Interviewer: The nanobody covers one face of a helix and the edge of a neighbouring strand on Migration and invasion enhancer 1, from Nematocera.

The target sequence is: MENEAGQVNQVRVDIEYCNVCNSKPQCLELSQLIQTRIPDAQVACKIGRRGSFEVQINDTLVHSKINSLAFPDYEAVVSNVIAARDGRPVTKVKEQPITECVVQ

The starting binder is: ELQLVESGGGLVQAGGSLTVSCAASGRTSGIALMGWSRQAPGKERELVAGIHEDGRTKYADTVKGRFTISRDNAKNTLYLQMNSLKPEDTAMYYCAAFQALPDGTFYAYWGQGTQVTVSG

Modelled complex:
Amino acid sequence: MENEAGQVNQVRVDIEYCNVCNSKPQCLELSQLIQTRIPDAQVACKIGRRGSFEVQINDTLVHSKINSLAFPDYEAVVSNVIAARDGRPVTKVKEQPITECVVQ
Amino acid sequence: ELQLVESGGGLVQAGGSLTVSCAASGRTSGIALMGWSRQAPGKERELVAGIHEDGRTKYADTVKGRFTISRDNAKNTLYLQMNSLKPEDTAMYYCAAFQALPDGTFYAYWGQGTQVTVSG
Repeated sequence: MENEAGQVNQVRVDIEYCNVCNSKPQCLELSQLIQTRIPDAQVACKIGRRGSFEVQINDTLVHSKINSLAFPDYEAVVSNVIAARDGRPVTKVKEQPITECVVQ
Repeated sequence: ELQLVESGGGLVQAGGSLTVSCAASGRTSGIALMGWSRQAPGKERELVAGIHEDGRTKYADTVKGRFTISRDNAKNTLYLQMNSLKPEDTAMYYCAAFQALPDGTFYAYWGQGTQVTVSG
């Protein structure tokens, strides 16, 4: 989606999450945090593969729950969105401690 | 299109209480998460509280125990009850809602804010 006002606000965050793992709340909470801190960022949550929580910033994968078996540290994701907004490189984010794919 | 309008801000003395409200109108179906953020002069906007459609809530540590978020799904209205107010709670308070688009993507909508000022 492009901004028709002539601004180039190209920080896009795409999050693939596991619906059967009940990870929609985690995606929405992360999205809320990003949008609060970086209001111009475009954030999308989409249902995807079992076990997923895959965060891409401008098409660069910065976290994979399929590979790491953990959710990302949310503040580290926010820091990467800020870096991307500022034209700096994004990096892989650190993980939260692993718990089972959750819960109720 | 979903529209959010905050109200209820004002001037209140430290130790006092205030409720701010956010009315959602237009296309109101599919709202999965609503929340409050705030921005004080010279500071970055910070998340204050969120509430999911199933009623689960989250709060910033700085407001936990003093603020209560609630939503009335029948009226499409979000509330923030603020008790034991401190001068550092002074900020513009913004309502946000995350709503599903037809393709399954969630998109954030923001209100224009309501000012809360806590004096002395």

How should we read the effects of its mutations?

Designer: Every structure and every effect on binding here comes from computation, not from measurement. Each step mutates the best design so far, called the parent. Numbering runs sequentially along each chain and follows no antibody scheme.

Interviewer: What does K58Y, in CDR2, do?

Designer: K58Y is predicted to bind better and becomes the parent. The lysine rests against target Glu29, and tyrosine keeps that contact while adding a hydrogen bond to target Gln32. Nearby, binder Leu47 meets target Leu33 and the backbone of binder Ala49 bonds to Gln32, although the binder's own Leu33 leaves Gln32. A broad, rigid ring may fit this helix better than a flexible chain.

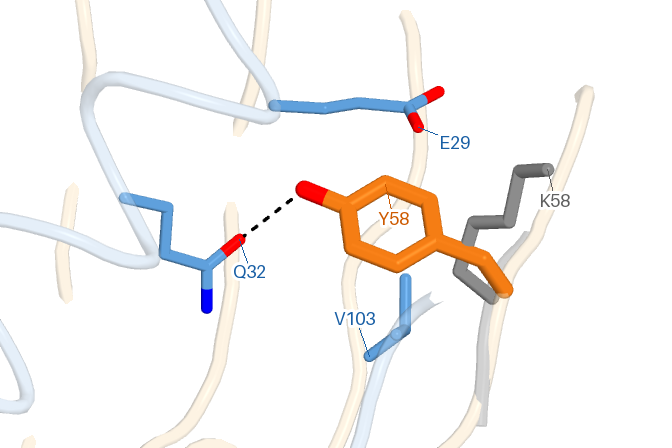
K58Y beside target Glu29 and Gln32, with the old side chain gray, the new one orange and target residues blue. Throughout, dashed lines are the polar contacts of just the one model drawn; the text follows the consensus of the predictions, so the two can differ.

Interviewer: And F98N, in CDR3?

Designer: The modelled interface deteriorates, so Phe98 stays. Its ring lies over target Ser31 and Gln32. Asparagine instead touches target Leu28 and hydrogen-bonds to Ser31, and the backbone bond from binder Ala49 disappears. A small polar group seems a poor exchange for the aromatic surface.

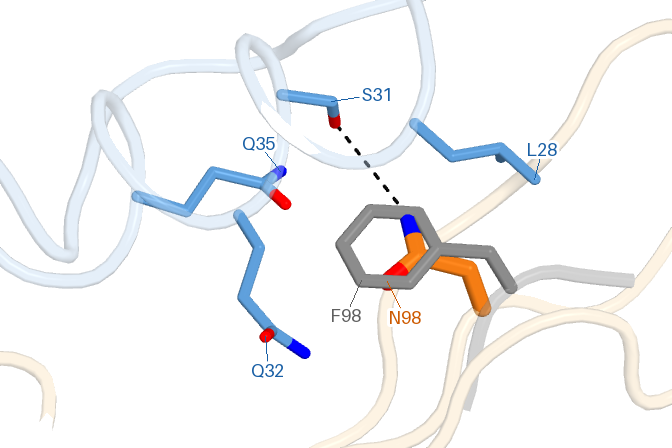
F98N with target Leu28, Ser31, Gln32 and Gln35.

Interviewer: How does H52N fare in CDR2?

Designer: It is predicted to be very damaging and is dropped. Histidine sits against target Pro25 and Glu29 and hydrogen-bonds to the glutamate, whereas asparagine holds no lasting contact. It is probably too short to do either job. A salt bridge gained between binder Glu53 and target Lys24 does not compensate.

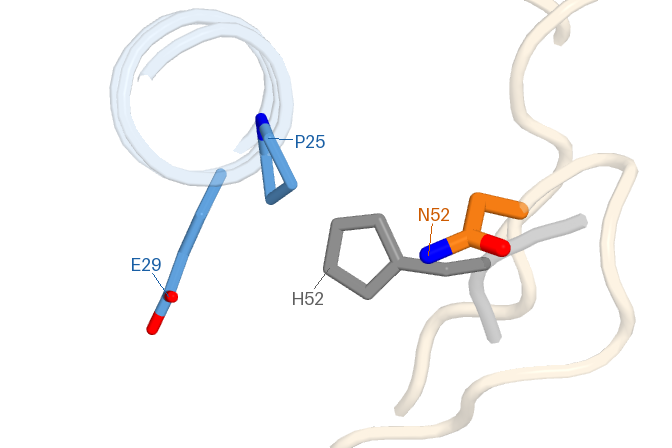
H52N with target Pro25 and Glu29.

Interviewer: What about G50N, in the same loop?

Designer: The modelled interaction gets much weaker, and glycine remains. Gly50 only grazes target Gln32, while asparagine hydrogen-bonds to it. Despite gains farther away, three nearby contacts go: binder Leu47 with target Leu33, binder Ala49 with Gln32, and binder Tyr58 with target Glu29. That suggests a side chain here crowds its neighbours.

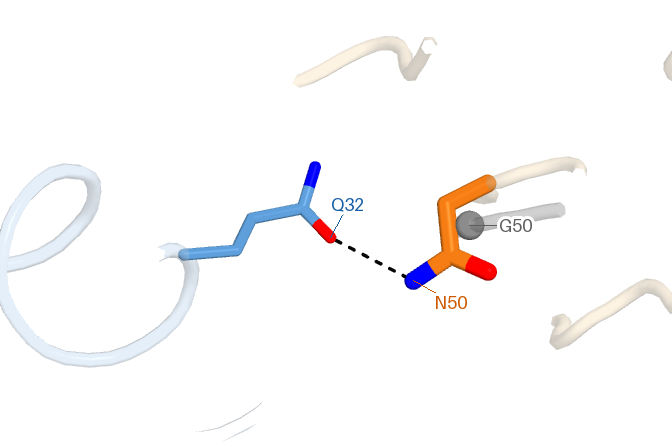
G50N with target Gln32.

Interviewer: What happens with A108G, in CDR3?

Designer: The modelled interface improves, and A108G is carried forward. Both residues just brush target Gln35, so the difference appears to lie elsewhere. Binder Gly104 gains a backbone-to-backbone hydrogen bond with target Cys45, binder Phe106 reaches target Ser31, and binder Leu33 returns to target Gln32. Other contacts lapse, including the bond from binder Ser37 to target Thr36. Glycine's flexibility may let the loop settle against the strand.

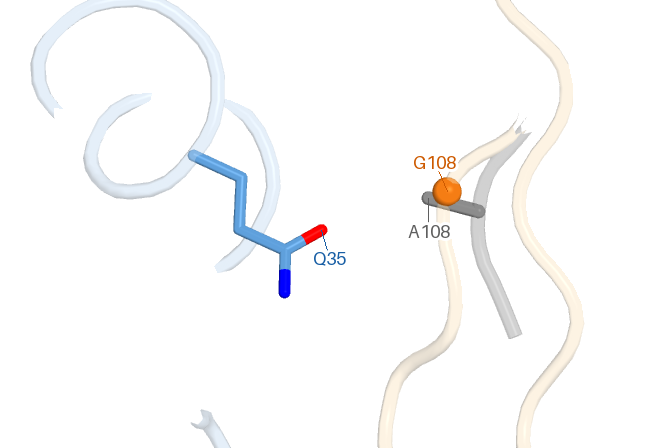
A108G near target Gln35, with the old binder laid onto the new pose.

Interviewer: And Y58K, restoring the original lysine?

Designer: That design is predicted to bind far worse, so the parent keeps tyrosine. Lysine still lies against target Glu29, but the hydrogen bond to target Gln32 is lost, and binder Phe106 also leaves Gln32. An opposite charge beside the glutamate apparently cannot replace the ring.

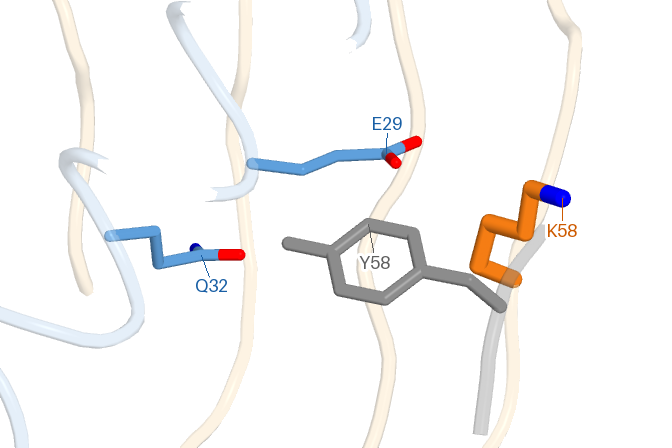
Y58K with target Glu29 and Gln32.

Interviewer: What does L33D do in the binder's CDR1?

Designer: The modelled interface deteriorates sharply, and leucine is retained. It spans target Leu28 and Gln32, while aspartate reaches only Leu28. Contacts shift both ways elsewhere, with the bond from binder Gly104 to target Cys45 among the losses. The likely cost is drawing a charge out of water to face a hydrophobic side chain.

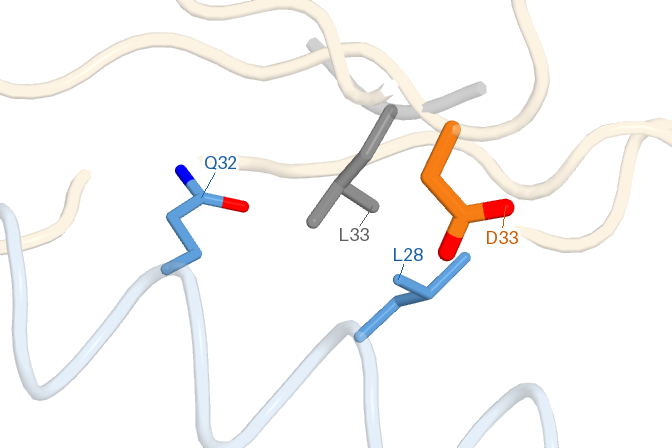
L33D with target Leu28 and Gln32.

Interviewer: Back in CDR2, how does G50T do?

Designer: It is predicted to be highly damaging and is not kept. Threonine presses on target Gln32, which glycine scarcely reaches, and the binder shifts position. Binder Phe106 gains target Cys45, but binder Leu47, His52 and Tyr58 lose their packing against target Leu33, Leu28 and Glu29, respectively. As with asparagine, there seems to be too little room.

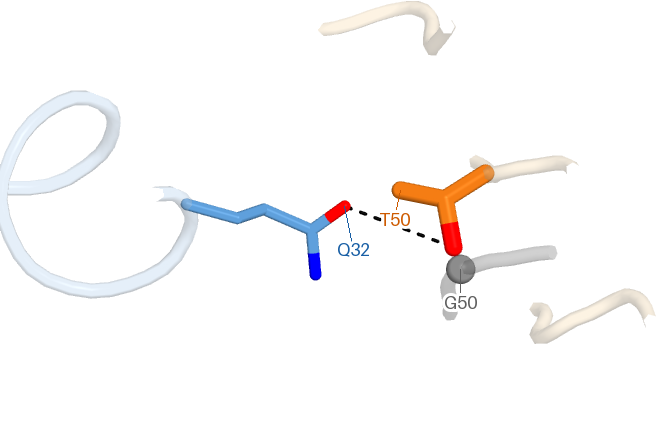
G50T with target Gln32.

Interviewer: And R56S, also in CDR2?

Designer: The modelled interaction gets stronger, making this the parent. Arginine leans on target Pro25, while serine has no consistent partner. In the binder's framework, the Trp36 backbone now bonds to target Gln32, and Ser37 both bonds to and packs against target Thr36. Some loop contacts go, including binder Gly104 with target Cys45. Removing the long side chain may let the framework sit more snugly.

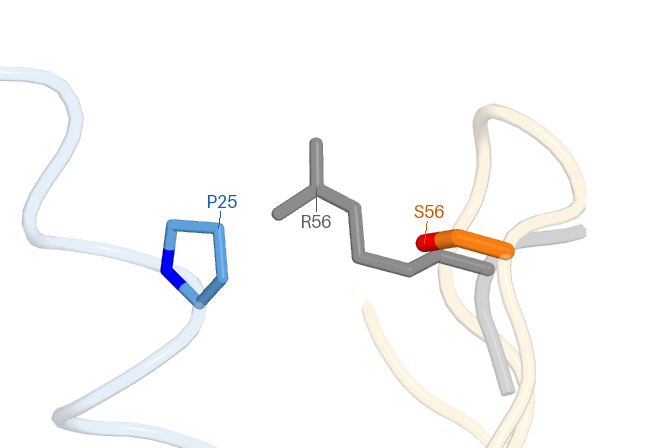
R56S with target Pro25.

Interviewer: What comes of L101G, in CDR3?

Designer: L101G is predicted to be advantageous and joins the parent. Neither leucine nor glycine keeps in touch with the target, so the contacts do not explain this result. An effect on the loop's shape is one possibility.

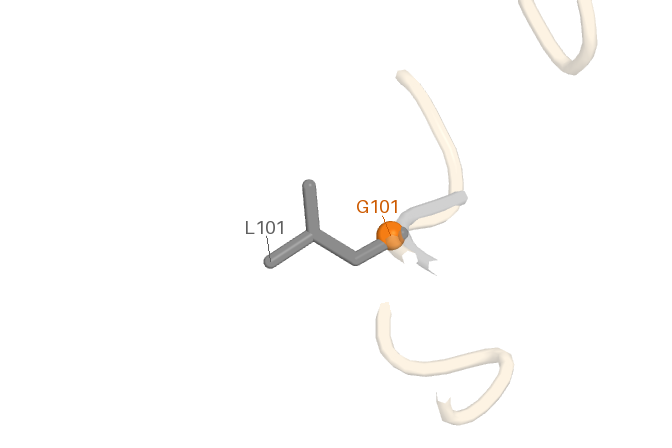
L101G, with no target residue close enough to be drawn.

Interviewer: How about F98Y in that loop?

Designer: It is predicted to be tolerated, with no real gain, so Phe98 stays. Tyrosine preserves the packing on target Ser31 and Gln32, adds target Leu28, and hydrogen-bonds to target Gln35 and the Ser31 backbone. Those bonds may only repay the cost of taking the hydroxyl out of water.

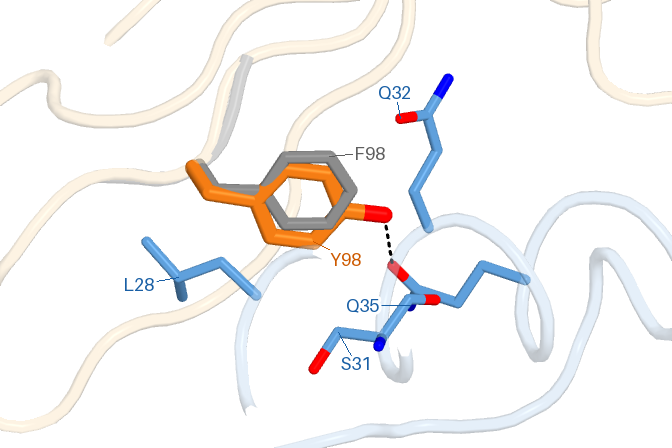
F98Y with target Leu28, Ser31, Gln32 and Gln35.

Interviewer: And F98I?

Designer: Predicted binding is far worse, and the parent is unchanged. Isoleucine also touches target Ser31 and Gln32, plus Leu28, but two framework hydrogen bonds vanish: binder Trp36 to Gln32 and binder Trp110 to target Gln35. Hydrophobicity alone seems insufficient, and a flat ring probably fits where a branched chain disturbs its surroundings.

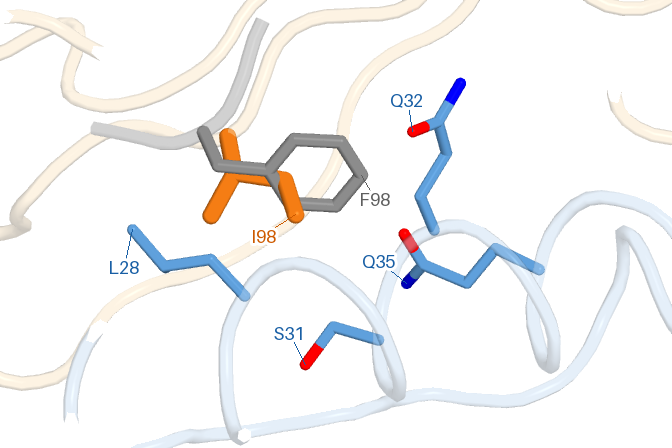
F98I with target Leu28, Ser31, Gln32 and Gln35.

Interviewer: Further along CDR3, what does F106Y do?

Designer: The modelled interaction is about as strong as before, and phenylalanine is kept. Either ring lies against target Lys24 and Leu28, and either backbone bonds to that of target Cys45. Tyrosine adds a hydrogen bond to Lys24, which may be worth little because water can serve a lysine equally well.

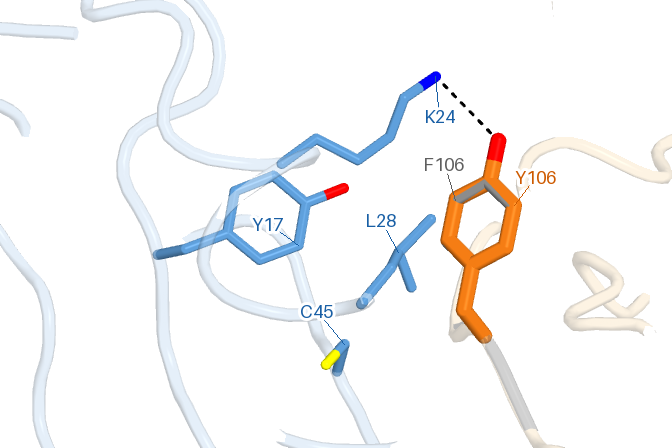
F106Y with target Tyr17, Lys24, Leu28 and Cys45.

Interviewer: What is the effect of Y58E, in CDR2?

Designer: The modelled interface deteriorates greatly, so Tyr58 remains. Its packing on target Glu29 and bond to target Gln32 give way to a negative charge close to Glu29. Repulsion probably compounds the loss of the ring. The backbone bonds from binder Trp36 and Ala49 to Gln32 go too.

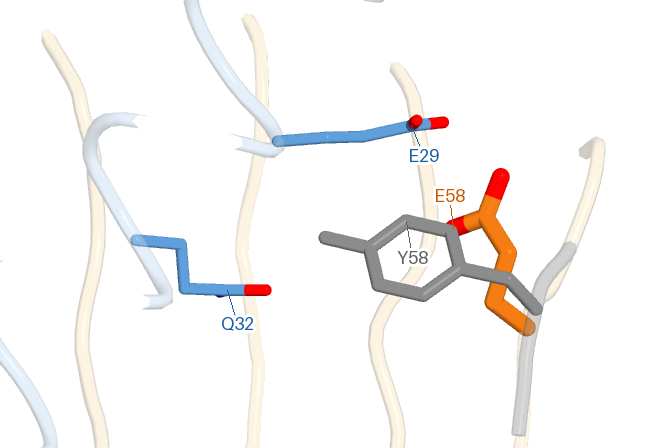
Y58E with target Glu29 and Gln32.

Interviewer: And G108D, in CDR3?

Designer: This step is predicted to be very damaging and is discarded. Glycine skims target Gln35 and Val43, while aspartate packs against Gln35 and hydrogen-bonds to it. However, binder Trp110 loses its own bond to Gln35, and binder Tyr107 leaves target Ala44. The new contact seems to displace more useful ones.

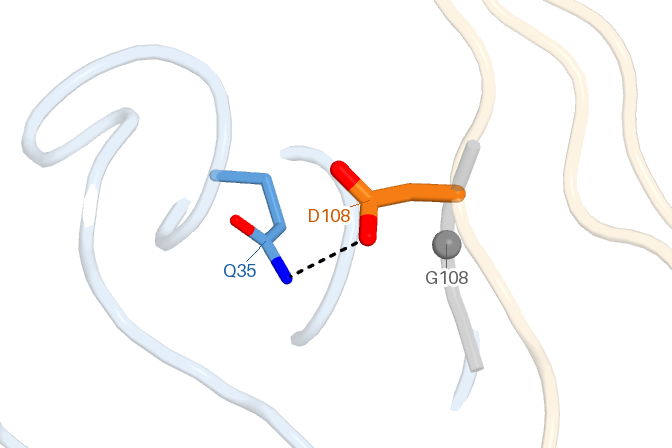
G108D with target Gln35.

Interviewer: What about G108A, the return to alanine?

Designer: It is predicted to bind worse, so glycine stays. Alanine makes only glancing contact with target Gln35, the light touch on target Val43 goes, and binder Trp110 no longer rests on target Thr36. Even a methyl group may alter how this end of the loop sits.

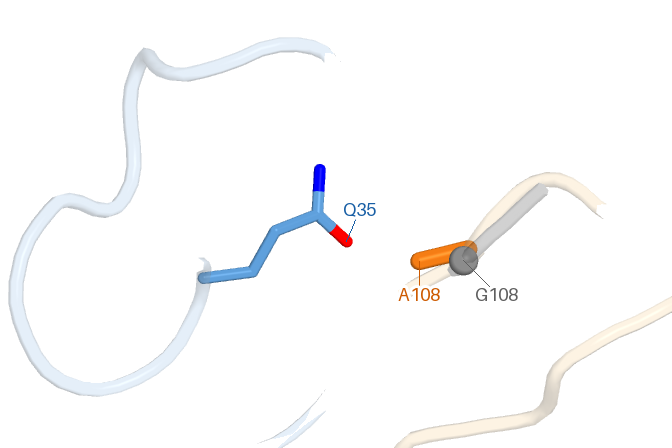
G108A with target Gln35.

Interviewer: How does Y58F compare, in CDR2?

Designer: Predicted binding is essentially unchanged, and the parent keeps tyrosine. Phenylalanine lies against target Glu29 but cannot hydrogen-bond to target Gln32. Since only the hydroxyl is removed, this suggests that the ring supplies most of the benefit at this position.

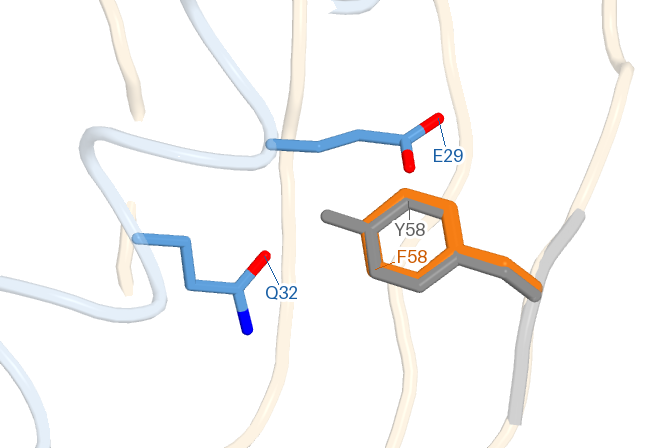
Y58F with target Glu29 and Gln32.

Interviewer: Which design is best overall?

Designer: The one carrying K58Y, R56S, L101G and A108G. It is predicted to bind far better than the start, and its interface is modelled with confidence.

Its sequence is: ELQLVESGGGLVQAGGSLTVSCAASGRTSGIALMGWSRQAPGKERELVAGIHEDGSTYYADTVKGRFTISRDNAKNTLYLQMNSLKPEDTAMYYCAAFQAGPDGTFYGYWGQGTQVTVSG

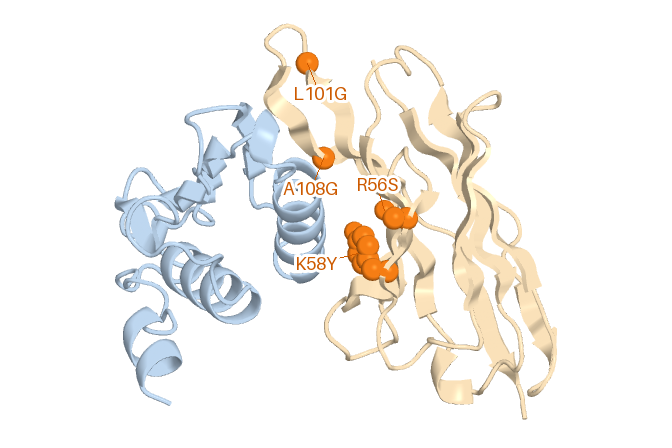
The whole final complex, with the target pale blue, the binder pale orange and the side chains that differ from the start as orange spheres.

Interviewer: What does this target want from a binder?

Designer: The predictions favor rings and hydrophobic packing along its helix. On the binder, that means phenylalanine or tyrosine at position 58 against target Glu29, at 98 over target Ser31 and Gln32, and at 106 against target Lys24 and Leu28, though only rings are compared at 106. They also favor keeping binder His52 by target Pro25 and Glu29, and binder Leu33 on target Leu28.

Around these, the framework holds target Gln32, Gln35 and Thr36 through hydrogen bonds from binder Trp36, Ser37, Ala49 and Trp110, while the CDR3 backbone pairs with target Cys45. Small residues are favored elsewhere in the binder: glycine at 50, 101 and 108, and serine at 56.

The predictions argue against a side chain at binder position 50 or 108, a negative charge at 33 or 58, and giving up the ring at 52, 58 or 98. An added hydrogen bond is no guarantee of a better modelled interface, especially when it costs the contacts around it.